Designing a minibinder against a mycobacterial HxlR family regulator

This site asks a binder to cover aromatic and aliphatic side chains while also accommodating nearby arginines, whose charges need water or polar partners. The target is an HxlR family transcriptional regulator from Mycobacterium sp. 852002-50816_SCH5313054-b, and the binder has 63 residues. All structures and binding outcomes here are computed predictions, with no experiment behind them.

Target sequence: MALLDLLGRRWAMRVIWELRADELTFRQLQQRCSGVSASALNSRLRELREAGILGRGTDGYRLTEEGRSLLQAYEPLGRWAKRWARRQAGVAV

Starting binder: NEEDDEGTPKGREIRDMRRDIRELKRFLNFAEANPSKVDPLRVVFFAIEYAVVQRDLSELKRQ

The predicted pose of the binder on its target:
Amino acid sequence: MALLDLLGRRWAMRVIWELRADELTFRQLQQRCSGVSASALNSRLRELREAGILGRGTDGYRLTEEGRSLLQAYEPLGRWAKRWARRQAGVAV
Amino acid sequence: NEEDDEGTPKGREIRDMRRDIRELKRFLNFAEANPSKVDPLRVVFFAIEYAVVQRDLSELKRQ
């Protein structure tokens, strides 16, 4: 499975984002991913785990080193978008 | 039409996706207007989720 196919599945990016700071249990992830079914969340977690993006920690799911690197790989785009929006707000009303 | 019939599983899924899209759009609009108040990484991840849900909604409506 290509990485971009996995990341383009519903909830995949959201799960990665929610694990950014803490380990979370299945129930906590389900609460943070409002509206996700248990079946869909379970499938996403299995796929992300098999891809090496997340794993099991002491008290729940956590990002692996590779998963955290993936999360952080998007930071330059976020910083660019923030600078772009500030320039738009500073020029136009 | 059948897409708007919340008495069916498909209709309920469409309703839920439309709600998710509205919530994601609201956040992205807030972030665009208030860039200093949001984590730019959150903006990127939620923008991708917004695109994904829109794609999934379009696919479901074609079925």

At the start, binder helix 3 lays L41, V44, F45 and I48 on a patch that includes target M13, W17, L71 and Y74. From binder helix 2, D20 forms a salt bridge with target R10. Each trial modifies the working design, meaning the best so far, and is compared with it.

Trial 1. Should the binder carry P35E, L41N and E49A, its predicted affinity falls. No reliable pose emerges. Binder P35 and E49 only graze the target beforehand, whereas L41 rests on target W17, L71, Y74 and E75. A polar asparagine plausibly suits that patch poorly, but the three effects cannot be separated.

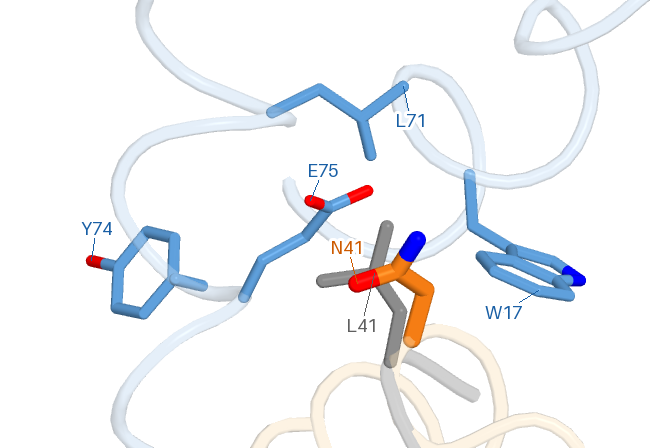
L41N, laid onto the earlier pose, beside target W17, L71, Y74 and E75, with the old side chain gray, the new one orange and target residues blue. Here and below, any dashes link polar atoms that lie close in one sampled model; the text follows the consensus of the predictions, so the two can differ.

Trial 2. The R42P mutant is classed as affinity-reducing in the prediction. Binder R42 lies against target W17, and the variant cannot be placed with confidence. Proline lacks a backbone amide hydrogen and may distort helix 3 amid its contacting residues.

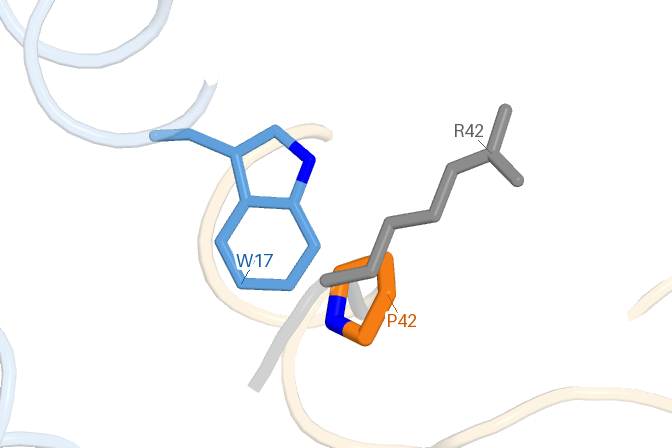
R42P beside target W17.

Trial 3. D20Q is predicted to strengthen binding greatly. The salt bridge to target R10 gives way to a hydrogen bond, and the glutamine also meets target W11. Binder M17 gains contact with target R10, while binder D39 loses its packing against target W17. The longer, neutral side chain may fit this target loop better. This variant becomes the working design.

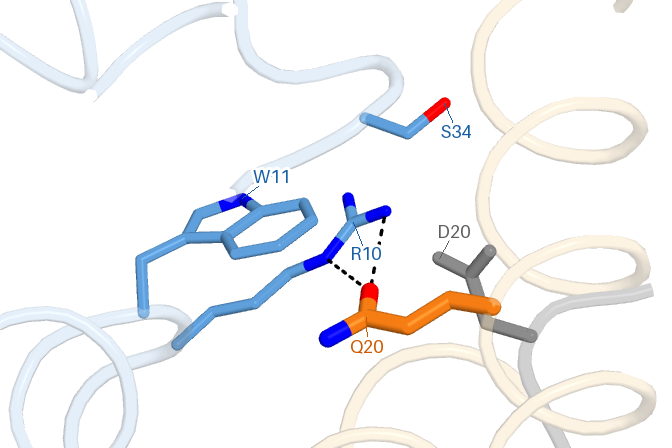
D20Q with target R10, W11 and S34.

Trial 4. With M17I, the binder's expected affinity drops. Both side chains reach from helix 2 to target R10, so the contacts do not explain the loss. Isoleucine branches near the backbone and may adapt less easily than methionine.

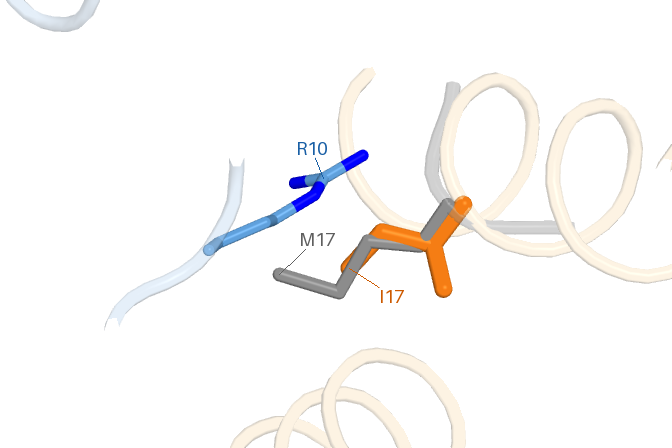
M17I next to target R10.

Trial 5. The V44Y mutant is computed to be strongly affinity-reducing. On helix 3, valine touches target Y74 and L77. Tyrosine keeps target L77 and reaches G78 and A81, but gives up Y74. The ring may be too large for the space valine occupies.

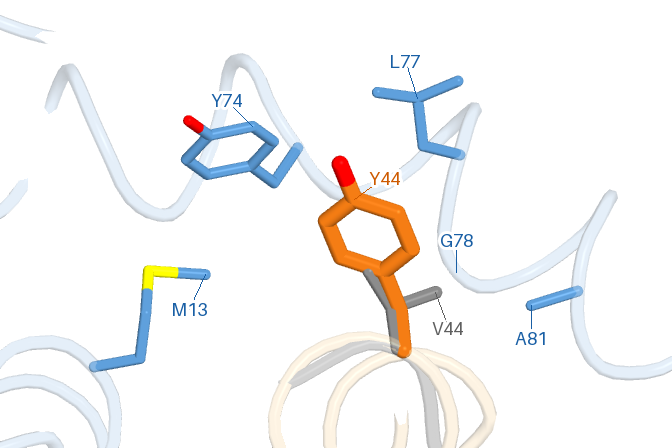
V44Y among target M13, Y74, L77, G78 and A81.

Trial 6. L41M weakens modelled binding. Methionine retains target L71 and E75 but loses the aromatic pair W17 and Y74. A branched side chain seems to fill this part of the patch better than a linear one.

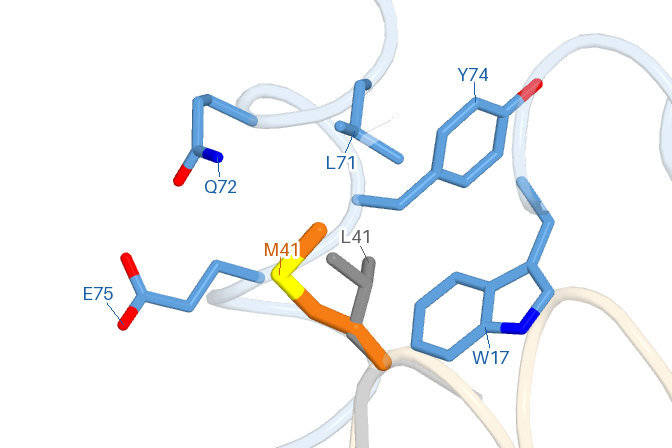
L41M with target W17, L71, Q72, Y74 and E75.

Trial 7. Should the binder carry V38W, L41E and V44I, its predicted affinity falls sharply. The variant has no dependable pose. Binder V38 is a loop residue without a steady partner, while L41 and V44 both meet target Y74. Burying a carboxylate at position 41 is a likely cost, though the added bulk at the other positions may contribute.

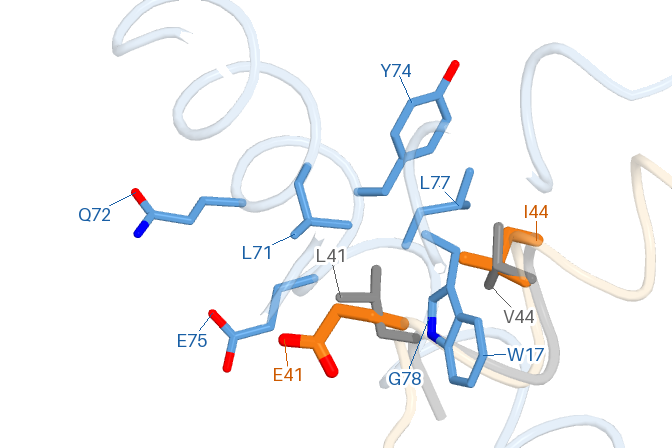
L41E and V44I with target W17, L71, Q72, Y74, E75, L77 and G78.

Trial 8. The prediction classes F46M as strongly affinity-reducing. Phenylalanine and methionine at this helix 3 position both lie against target R14 and W17, so the contacts leave the result unexplained. A flat ring may suit those flat groups better than a flexible chain does in this pose.

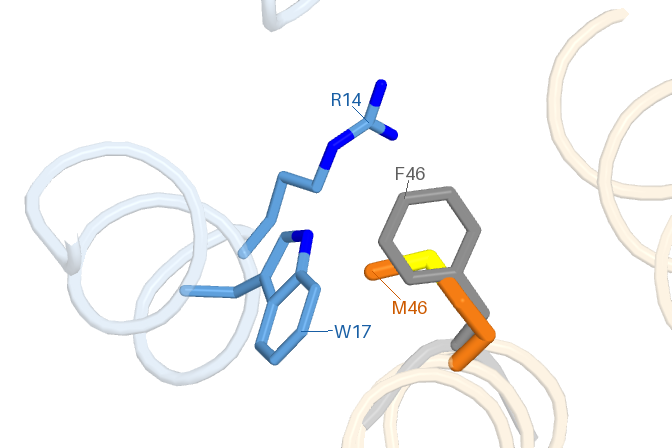
F46M beside target R14 and W17.

Trial 9. M17W is expected to weaken binding greatly. The binder's new tryptophan contacts target R10 just as methionine does, so no lost partner accounts for the drop. Together with the isoleucine result, this suggests that a slender, flexible side chain fits here.

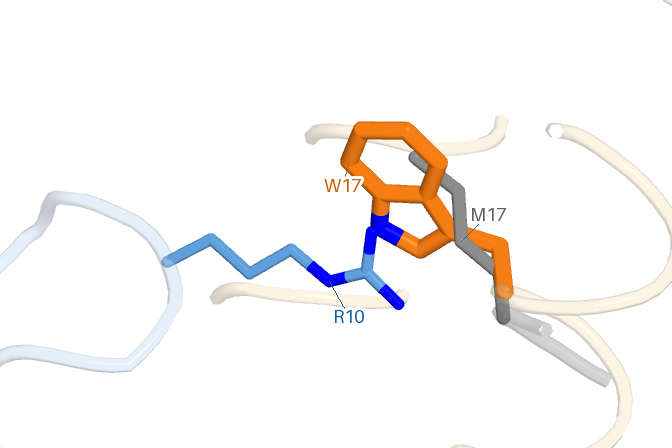
Binder substitution M17W next to target R10.

Trial 10. With E49S, computed affinity drops steeply. In the working design, E49 on helix 3 rests against target R14 and forms a salt bridge with it. Serine has neither the reach nor the charge to do the same, which may explain the loss, although the variant's placement is uncertain.

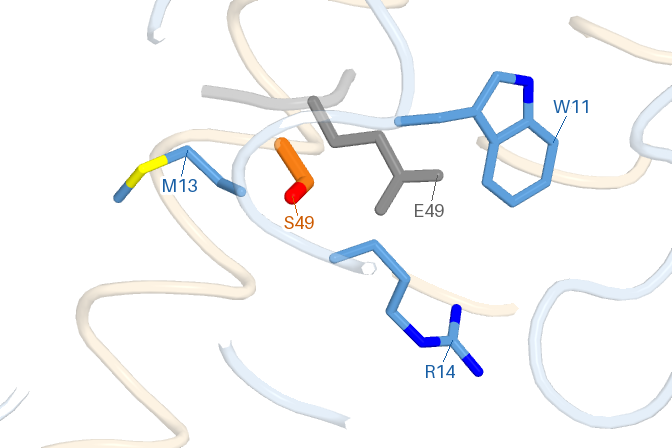
E49S with target W11, M13 and R14.

Trial 11. The mutant combining L41I, F45V and F46D is predicted to be affinity-neutral. Binder I41 trades target Y74 for Q72, and binder V45 keeps target M13 and W17 but loses I16, L71 and Y74. Binder D46 has no steady partner, and the E49 salt bridge disappears. New contacts may compensate: the backbone of binder V38 hydrogen-bonds to target K82, and binder D39 and P40 meet target W17 and R79, respectively. These substitutions are not carried forward.

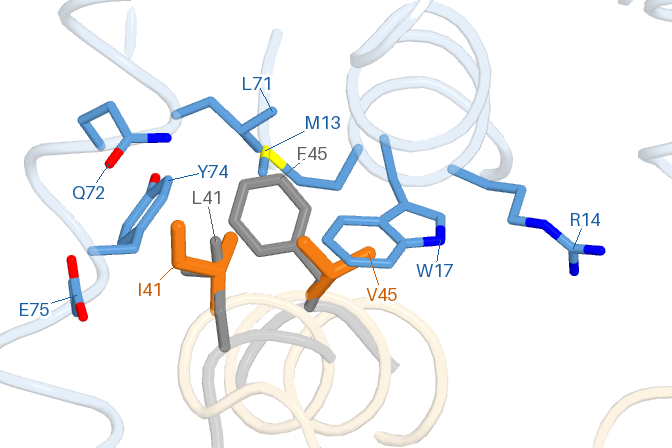
L41I and F45V with target M13, R14, W17, L71, Q72, Y74 and E75.

Trial 12. Together, D16S, E23K and V52I strengthen predicted binding. On helix 2, D16 only brushes target R10 and G35, and binder E23 has no steady contact. Their replacements hydrogen-bond to target R10 and S34, respectively. On helix 3, I52 keeps valine's contact with target G8 but not with R10. The new hydrogen bonds may supply the gain, though no substitution is tested alone. All three enter the working design.

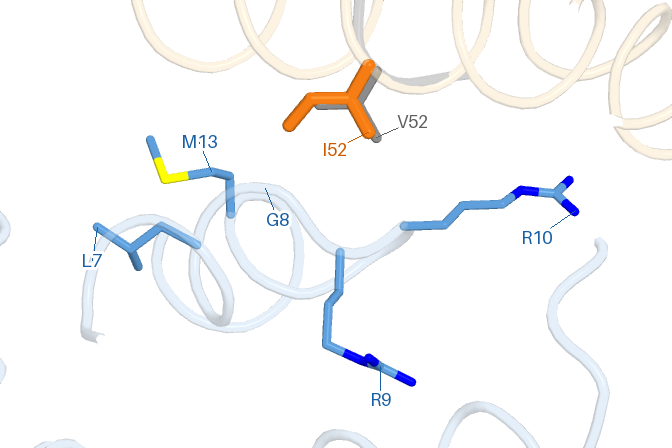
V52I with target L7, G8, R9, R10 and M13.

Trial 13. Should the binder carry Q20Y, P40L and R42K, its modelled affinity falls a long way. Binder Y20 still touches target W11 but hydrogen-bonds to R14 instead of R10. Binder L40 extends from target G78 to R79 and K82, and binder K42 stays on target W17. Elsewhere, binder S16 loses its hydrogen bond to target R10, and binder E49 exchanges its salt bridge for a hydrogen bond to the backbone of target W11. Target R10 gains packing from binder I52 and a salt bridge with binder D56. The rearranged polar network may cost more than the new contacts return.

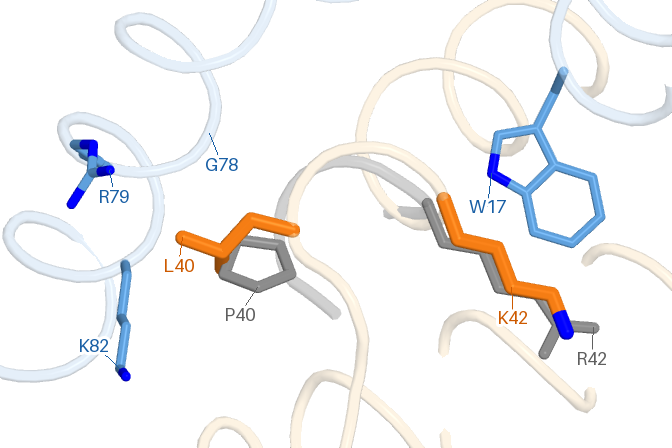
P40L and R42K with target W17, G78, R79 and K82.

Trial 14. The mutant with Q20D, D39I and F45M is computed to be strongly affinity-reducing. No trustworthy pose is available. It reverses the earlier gain at binder position 20, changes a loop residue that only skims target W17, and removes a ring spanning target M13, I16, W17, L71 and Y74. The reversal probably contributes, but its share is unknown.

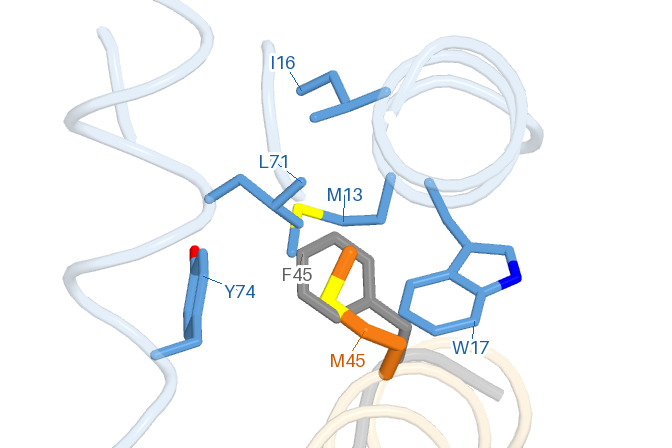
F45M among target M13, I16, W17, L71 and Y74.

Trial 15. E13V leaves predicted binding about unchanged. Glutamate on helix 2 forms a salt bridge with target R10, which valine hardly reaches. The bridge may add little because binder S16 and Q20 already engage that arginine. The working design keeps E13.

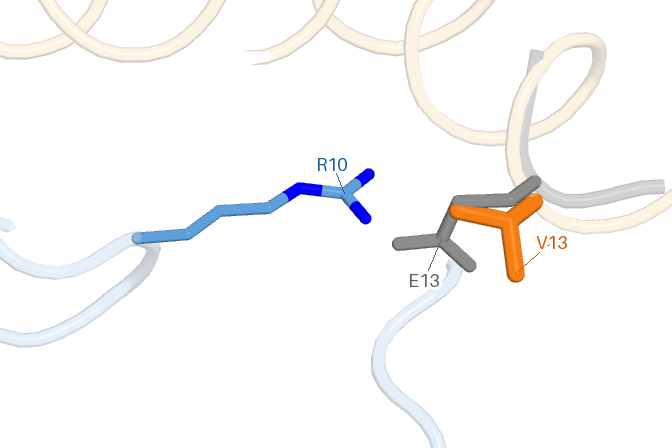
E13V next to target R10.

Trial 16. With D56R, expected affinity falls sharply. D56 on helix 3 makes only glancing contact with target R10, and the variant's pose is unresolved. Replacing a negative charge with a positive one near that arginine could cause repulsion even without close contact.

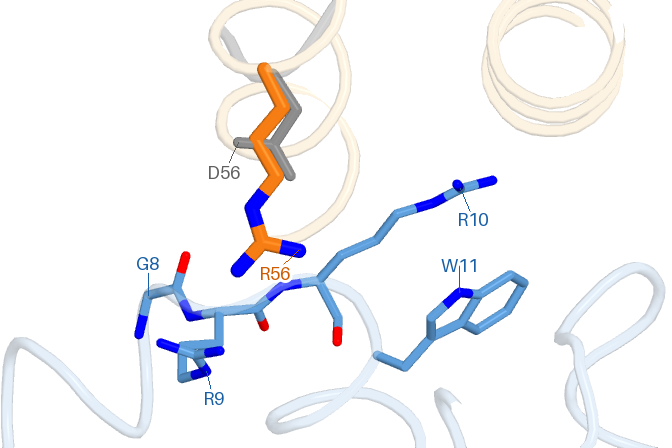
D56R, laid onto the earlier pose, with target G8, R9, R10 and W11.

Trial 17. Q20F, K23R and R42I together are predicted to weaken binding greatly. The complex cannot be modelled reliably. Beforehand, these binder positions engage target R10 and W11, S34, and W17, respectively. Phenylalanine cannot reproduce glutamine's hydrogen bond, a plausible cause that is not isolated from the other substitutions.

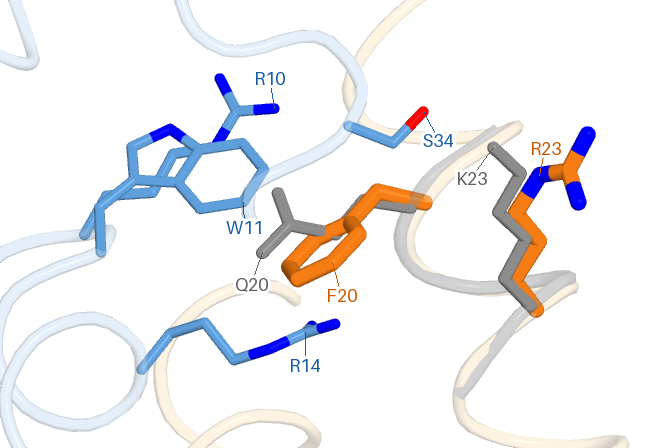
Q20F and K23R, laid onto the earlier pose, with target R10, W11, R14 and S34.

The best design overall comes from trial 12 and carries D16S, D20Q, E23K and V52I. It is predicted to bind far better than the start, with a confidently modelled interface.

Final binder: NEEDDEGTPKGREIRSMRRQIRKLKRFLNFAEANPSKVDPLRVVFFAIEYAIVQRDLSELKRQ

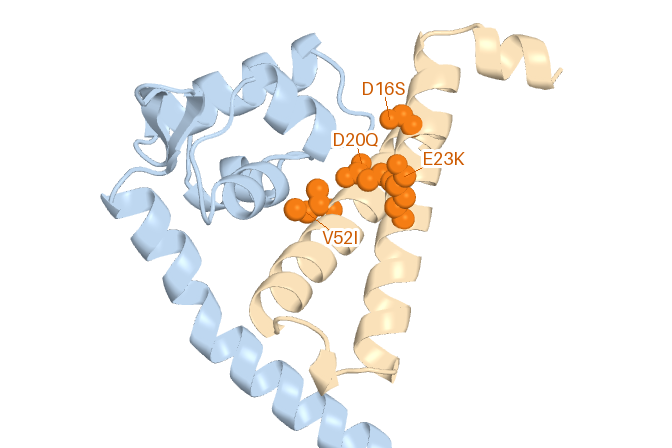
The final complex, with the target pale blue, the binder pale orange and side chains that differ from the start as orange spheres.

The predictions favor a hydrophobic face on binder helix 3 over target M13, W17, L71 and Y74 and their neighbors. Its center is a branched leucine at 41, a small valine at 44 and phenylalanines at 45 and 46, supported by P40, R42 and I48. The rings are not indispensable, since one combination replaces both and holds level with shifted contacts. Glutamate at binder position 49 is favored opposite target R14, although that same combination manages without the salt bridge.

On binder helix 2, the predictions favor hydrogen bonding and flexibility. Glutamine at 20, against target R10 and W11, has the clearest support, and methionine at 17 fares better than either replacement. Binder S16 and K23, with I52 on helix 3, are supported only as a set, while the charge at 13 appears optional. The predictions argue against proline at binder position 42, tyrosine at 44, lone methionine substitutions at 41 or 46, serine at 49 and arginine at 56. Polar residues at 41 and aromatic ones at 20 also look best avoided, though that evidence comes only from combined substitutions.